# Reading an Interface, One Replacement at a Time: A Minibinder on an HxlR-Family Regulator

An arginine on a target helix sat at the center of this site, within reach of several binder side chains at once. It had a long, flexible side chain and a positive charge, so it could pair with acids and also offer a greasy stretch to nonpolar neighbors. The target was an HxlR family transcriptional regulator from Actinomycetes, possibly only one domain of it; proteins of this family bind DNA through a winged helix-turn-helix fold. Every structure and every outcome described here was computed, and none was measured in a laboratory.

Target sequence: MRDPVRRAMEICPIEVGVAVAGGDWKMTTVSKLAPGPLRFGELQREVGPVSAKTLTRQLRALETDGVVIRTVYAEVPPRVTYELTEAGMALADIADQLGSWGKKYVGDPADSELRSG

Starting binder sequence: SVEKELLKLMDKFTDAVENFDDSDESKEELKDAYREVLSFAKKNGMDEVVEDMKDRLELLKQDKEFKFLKDLQ

Predicted structure:
């Protein structure tokens, strides 16, 4: 667990969520892992505009916070994948809700008519 | 184990990417970390790991600050 997350526990539970989930592309990364394990390149392409440097950093943070686990499948040939932990799956559900909120906030074409009115 | 050693070497590569500061030292550290992962994976017949690391390097080279990696391999 990273120090910002530990410190947030002394403040309130919302601050824990912000400390874990905050960061460029982090919640998108979590969302894209919800269907199942992905290799790094597959994940980067699913997230899209994220740079490999940013994705590397965010995966490290997610791994350290227990949201993502990096697994070496000992099959032949072995491969390395990233997948959500149980805590990560719960965070993916929150990511879906955050996406829904964001869609309404910026306005679907139909929803922006309602906001105007 | 072979898997544990692979992950340790991949962690060195991740550290080199995260700590990259455009110095000659950080450039060499990144190149060396990549070579070490690739060499270890090749020696152990981990063909999919080799492919994944090459893909990862290509994605990294899309970033301007990592274009110095163009001659690697």
């Amino acid at each position: 667990m990273r120090d910002p997350v530990r410190r947030a526990m002394e403040i309130c539970p919302i601050e824990v969520g912000v400390a874990v989930a905050g960061g460029d592309w982090k919640m998108t990364t979590v969302s894209k892992l919800a269907p199942g394990p992905l290799r790094f390149g597959e994940l980067q392409r699913e997230v899209g505009p994220v740079s490999a440097k940013t994705l590397t950093r965010q995966l490290r943070a997610l791994e350290t916070d227990g949201v993502v686990i990096r697994t070496v499948y000992a099959e032949v040939p072995p491969r390395v994948t990233y997948e959500l932990t149980e805590a990560g799956m719960a965070l993916a559900d929150i990511a879906d809700q955050l996406g829904s909120w964001g869609k309404k906030y910026v306005g679907d074409p139909a929803d922006s008519e309602l906001r105007s009115g | 184990s072979v898997e544990k050693e692979l992950l340790k070497l991949m962690d060195k590569f991740t550290d080199a990417v995260e700590n990259f500061d455009d110095s000659d030292e950080s450039k060499e550290e990144l190149k060396d970390a990549y070579r070490e992962v690739l060499s270890f994976a090749k020696k152990n017949g981990m063909d999919e790991v080799v492919e994944d690391m090459k893909d990862r390097l290509e994605l990294l080279k899309q970033d301007k600050e990592f274009k110095f990696l163009k001659d690697l391999q």

That arginine was the target's R60. In the starting model, the binder's helix 1 ran past it, with D11 and D15 near its charge and L7 and M10 lying against the strand residues R70, V72 and V80. The binder's helix 3 covered a second patch, where R56 and L59 met the target's F40, and D52 and D55 paired with R39 and R45. Each step below made one replacement in the best sequence so far, called the parent sequence.

## Step 1: E18Y

Once E18Y was made, the binder was predicted to grip the target more loosely than the parent sequence did. E18 sat on helix 1 against the target's R57 and R60, and Y18 still touched both. The losses were next door: D11's backbone hydrogen bond to R60 disappeared, as did T14's contact with R60. The bulky ring may have disturbed its neighbors while giving up a negative charge beside two arginines. The starting sequence remained the parent.

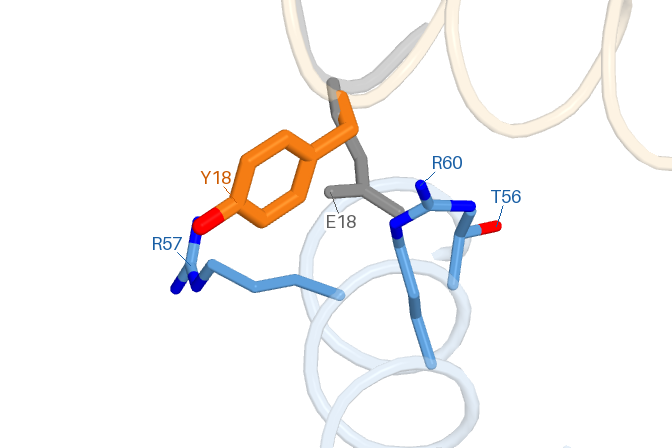
Close-up of E18Y, with the old side chain in gray, the new one in orange and the target's T56, R57 and R60 in blue. In every panel, a dashed line is a polar contact in that particular model; some don't hold up in repeat predictions, and the text doesn't count them.

## Step 2: D63P

The predicted affinity conferred by D63P trailed that of the parent sequence by a wide margin. D63 lay in a loop near the binder's end, making only slight contact with the target's S51 and K53. P63 had no lasting contact, and the whole binder settled in a different position. So small a contact could not account for so large a drop; proline's rigid backbone may have reshaped the loop. The parent sequence was unchanged.

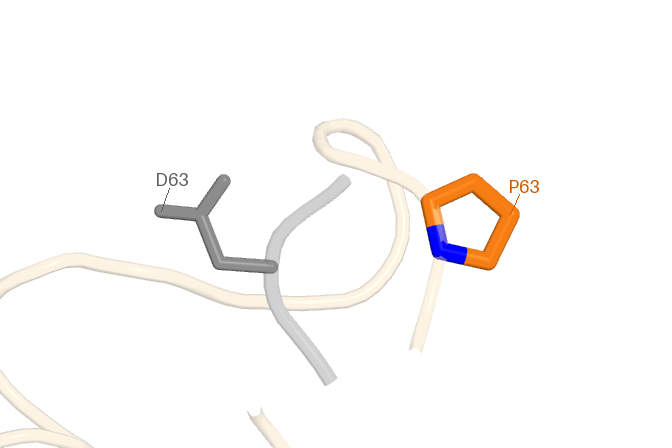
Close-up of D63P, with the old binder laid onto the new pose and no target residue near enough to be drawn.

## Step 3: R56E

Taken on its own, R56E appeared in the predictions to disfavor binding strongly. R56, on helix 3, had lain against the target's F40 and hydrogen-bonded to T56 and Y82. With E56, the modelling no longer settled on a trustworthy placement, so there were no new contacts to read. Glutamate is shorter than arginine and carries the opposite charge, and it probably could not both cover F40 and keep those hydrogen bonds. The replacement was dropped.

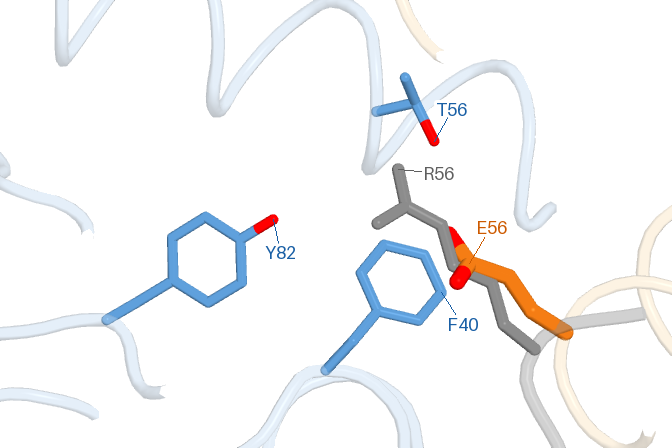
Close-up of R56E, with the target's F40, T56 and Y82.

## Step 4: D11E

The D11E variant was predicted to bind the target much worse. D11 sat on helix 1, where its backbone hydrogen-bonded to the target's R60 and its side chain formed a salt bridge with R70. E11 made only glancing contact with either arginine. Nearby, M10 lost V80, while T14 and E18 lost R60. Since the negative charge was kept, the extra length of glutamate may have been what fitted poorly in this sequence. D11 stayed.

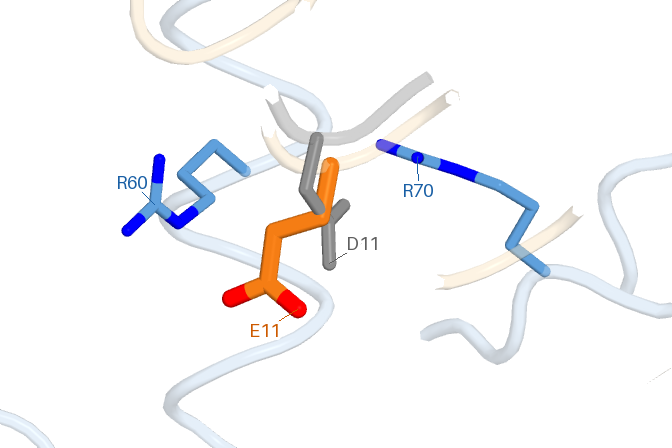
Close-up of D11E in the starting sequence, with the target's R60 and R70.

## Step 5: L7E

In the L7E variant, the binder's hold on the target was predicted to be far weaker. L7, on helix 1, had rested against the target's R70 and V72. With E7, no dependable placement emerged. Glutamate might in principle have paired with R70, but a charged group is a poor partner for the nonpolar V72, and that mismatch is a likely reason for the drop. The parent sequence kept L7.

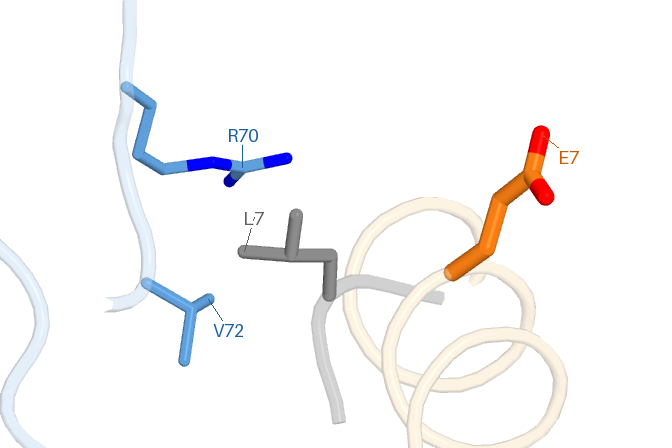
Close-up of L7E, laid onto the earlier design's pose, with the target's R70 and V72.

## Step 6: D47P

Once D47P was made, the binder was predicted to grip the target much more loosely than the parent sequence did. D47 stood at the beginning of helix 3 and only brushed the target's P77. P47 left the model without a placement that could be trusted. The contacts do not explain a loss of this size; a change in the binder's own backbone, which proline constrains, is one possibility. The replacement was not kept.

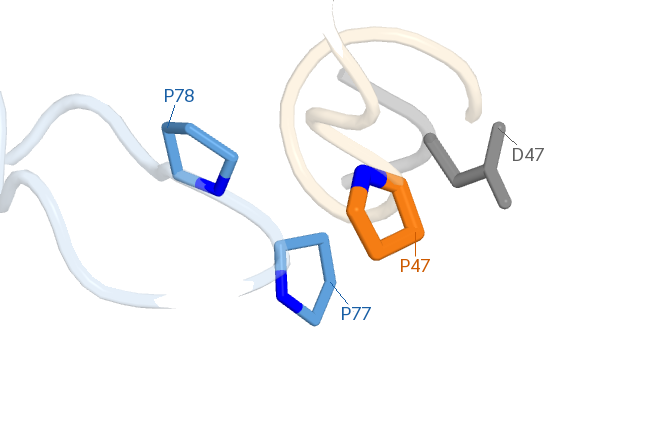
Close-up of D47P, laid onto the earlier design's pose, with the target's P77 and P78.

## Step 7: D11A

The predicted affinity conferred by D11A trailed that of the parent sequence by a wide margin. This was the same helix 1 position as in step 4, but here the acid was removed altogether. Alanine could not form D11's salt bridge with the target's R70, and the binder's placement became uncertain. Losing a negative charge between two arginines is a plausible cause, although step 4 showed that keeping the charge was not enough by itself. D11 stayed again.

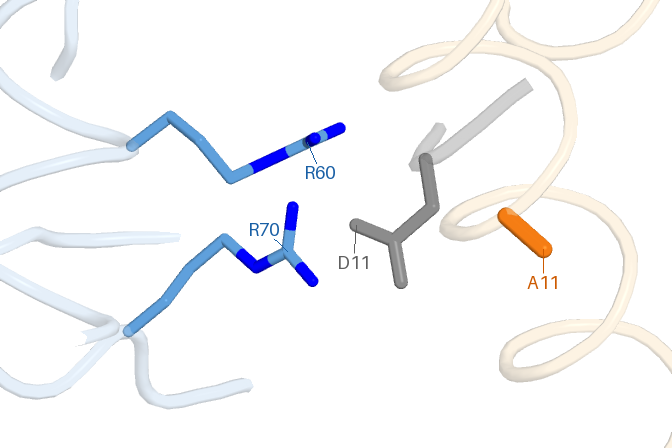
Close-up of D11A, laid onto the earlier design's pose, with the target's R60 and R70.

## Step 8: T14D

Taken on its own, T14D appeared in the predictions to favor binding. T14, on helix 1, had lain against the target's T56 and R60. D14 kept both contacts and added a salt bridge with R70. There was a cost elsewhere, as D11's backbone hydrogen bond to R60 and R56's hydrogen bond to Y82 were lost. The new charge pairing probably outweighed them. T14D was carried forward, and the parent sequence now contained D14.

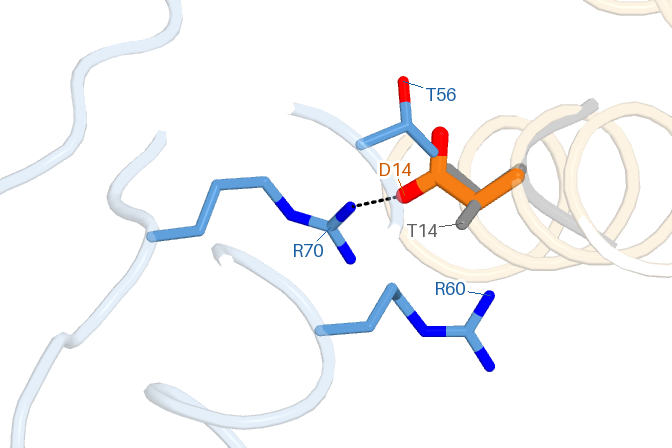
Close-up of T14D, with the target's T56, R60 and R70.

## Step 9: E18I

The E18I variant was predicted to bind the target better. In the new parent sequence, E18 touched the target's R57 and R60 and formed a salt bridge with R60. I18 gave up that charge pairing but kept both contacts and added T56. D11 regained its backbone hydrogen bond to R60 and formed a salt bridge with it, though it also came near the like-charged E63. D14 lost its contact with R60, and D52 its packing on R39. Compact, nonpolar isoleucine may have suited this spot better than the large ring of step 1, though the two were tried in different parent sequences. E18I joined T14D in the parent.

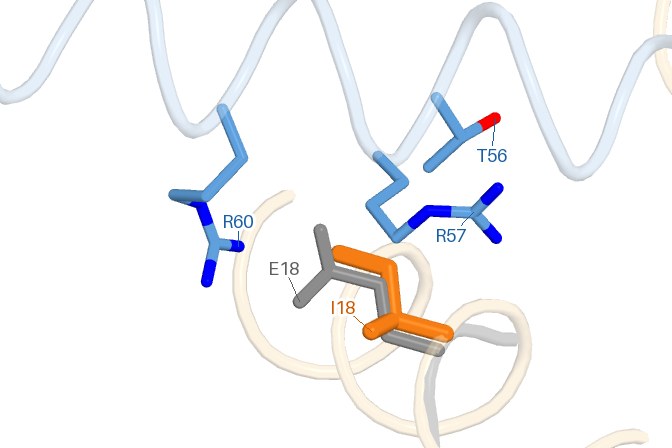
Close-up of E18I, with the target's T56, R57 and R60.

## Step 10: M10H

In the M10H variant, the binder's hold on the target was predicted to be weaker. M10 sat on helix 1 against the target's V80. H10 stayed against V80 and gained a hydrogen bond to R70, yet the result fell. Histidine is more polar than methionine, so it was probably a poorer match for the valine, and the new hydrogen bond did not make up for it. M10 was retained.

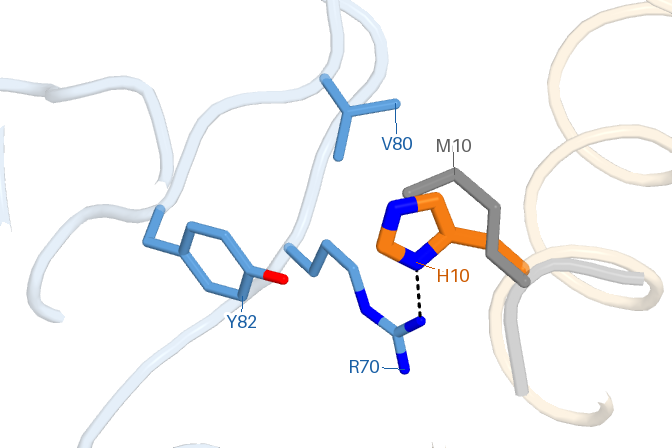
Close-up of M10H, with the target's R70, V80 and Y82.

## Step 11: R56Y

Once R56Y was made, the binder was predicted to grip the target about as tightly as the parent sequence did. Y56 stayed against the target's F40, kept the hydrogen bond to T56 and added contact with A52. M10 also gained R70. In exchange, V17 lost T56, L60 lost A52, and D55 lost its salt bridge with R45. Unlike the glutamate of step 3, tyrosine is large and aromatic, which probably let it keep covering F40. The parent sequence kept R56.

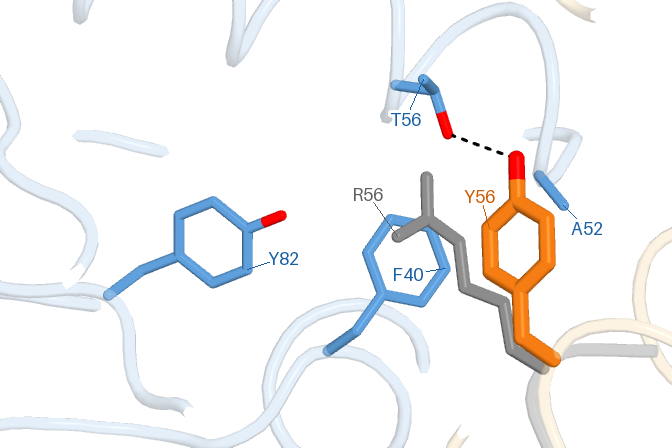
Close-up of R56Y, with the target's F40, A52, T56 and Y82.

## Step 12: D55F

The predicted affinity conferred by D55F roughly equaled that of the parent sequence. D55, on helix 3, had formed a salt bridge with the target's R45. F55 lost that pairing and lay against G41 instead, while D11 no longer sat close to E63. The new nonpolar contact may have offset the missing charge pair. D55 stayed in the parent.

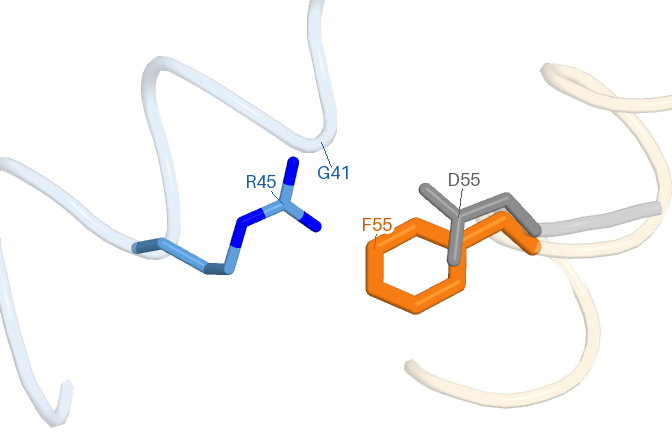
Close-up of D55F, with the target's G41 and R45.

## Step 13: L7F

Taken on its own, L7F appeared in the predictions to be binding-neutral. F7 kept L7's contacts with the target's R70 and V72 and reached T71 and V80 as well. D11 also moved out of E63's neighborhood. The wider contact brought no predicted gain, but phenylalanine, unlike the glutamate of step 5, preserved the nonpolar character of the position. L7 was kept.

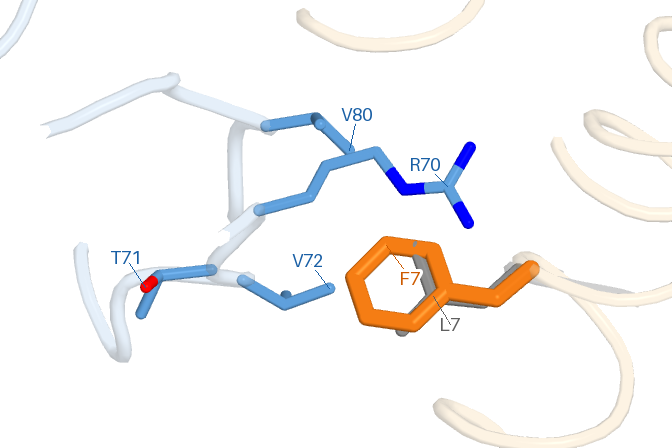
Close-up of L7F, with the target's R70, T71, V72 and V80.

## Step 14: M46F

The M46F variant was predicted to bind the target about as well. M46 lay in the loop before helix 3, against the target's P78, and F46 rested on the same proline. One nonpolar side chain had replaced another, which fits the lack of change. The parent sequence kept M46.

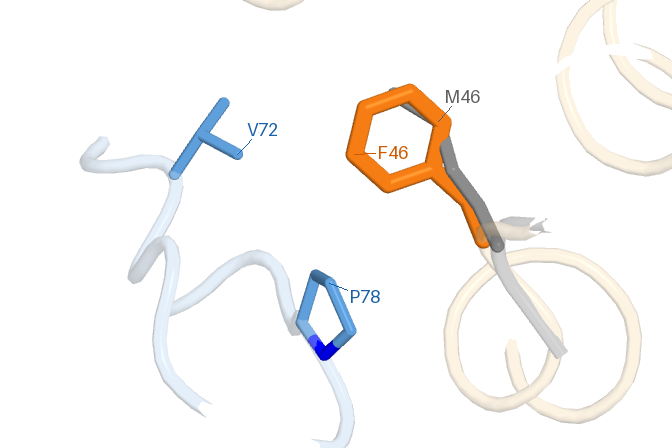
Close-up of M46F, with the target's V72 and P78.

## Step 15: D14S

In the D14S variant, the binder's hold on the target was predicted to be essentially unchanged. S14 lost the salt bridge with the target's R70 and made only faint contact with T56 and R60. The contacts alone would have suggested a loss. Perhaps the pairing gained in step 8 mattered less once I18 was present, but no step tested that directly. D14 remained.

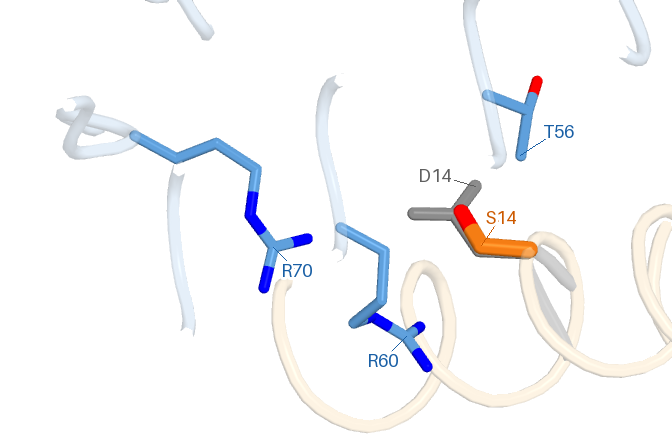
Close-up of D14S, with the target's T56, R60 and R70.

## Step 16: D11E

Once D11E was made again, now beside D14 and I18, the binder was predicted to grip the target about as tightly as the parent sequence did. E11 kept the backbone hydrogen bond to the target's R60 and stayed against that residue, though D11's salt bridges with R60 and R70 were gone. M10 gained contact with R70, while D14 came near E63 and R56 near R70, both pairs of like charge. The result differed sharply from step 4, so the cost of this replacement depended on the surrounding sequence. Which of the two earlier changes made the difference was not isolated.

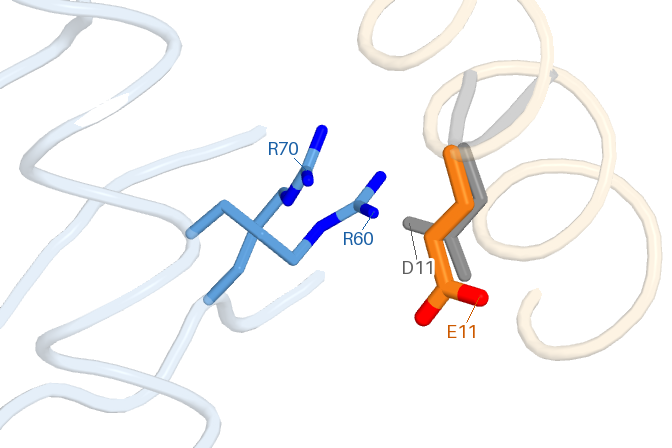
Close-up of D11E in the sequence carrying D14 and I18, with the target's R60 and R70.

## The Final Design and What This Target Wants

The overall best was the starting sequence with T14D and E18I, predicted to bind far better than the start.

Final binder sequence: SVEKELLKLMDKFDDAVINFDDSDESKEELKDAYREVLSFAKKNGMDEVVEDMKDRLELLKQDKEFKFLKDLQ

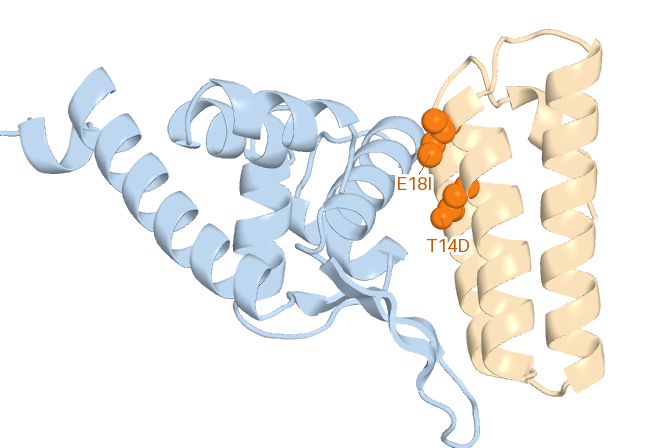
The whole final complex, with the target in pale blue, the binder in pale orange and the side chains that differ from the start as orange spheres.

The predictions favor a helix 1 that mixes nonpolar and acidic side chains. Position 7 wants a nonpolar residue against the target's R70 and V72: leucine and phenylalanine served equally, and glutamate failed. Position 10 favors methionine over histidine against V80. Position 18 favors isoleucine beside T56, R57 and R60, while tyrosine did poorly in the starting sequence.

Acids suit the neighborhood of R60 and R70, with some doubt about the details. At position 11, alanine was costly and glutamate was costly at first but tolerated later, so aspartate is the safer choice. At position 14, aspartate improved on threonine, yet serine later matched it, so its salt bridge should not be treated as essential.

On helix 3, position 56 needs a side chain large enough to cover F40 and still hydrogen-bond to T56; arginine and tyrosine both managed this, and glutamate did not. Position 55 accepted either an acid near R45 or a phenylalanine against G41. Position 46 needs only a nonpolar partner for P78.

Above all, the predictions advise against placing a charge where L7 meets V72, and against proline at positions 47 and 63, even though the residues there hardly touched the target.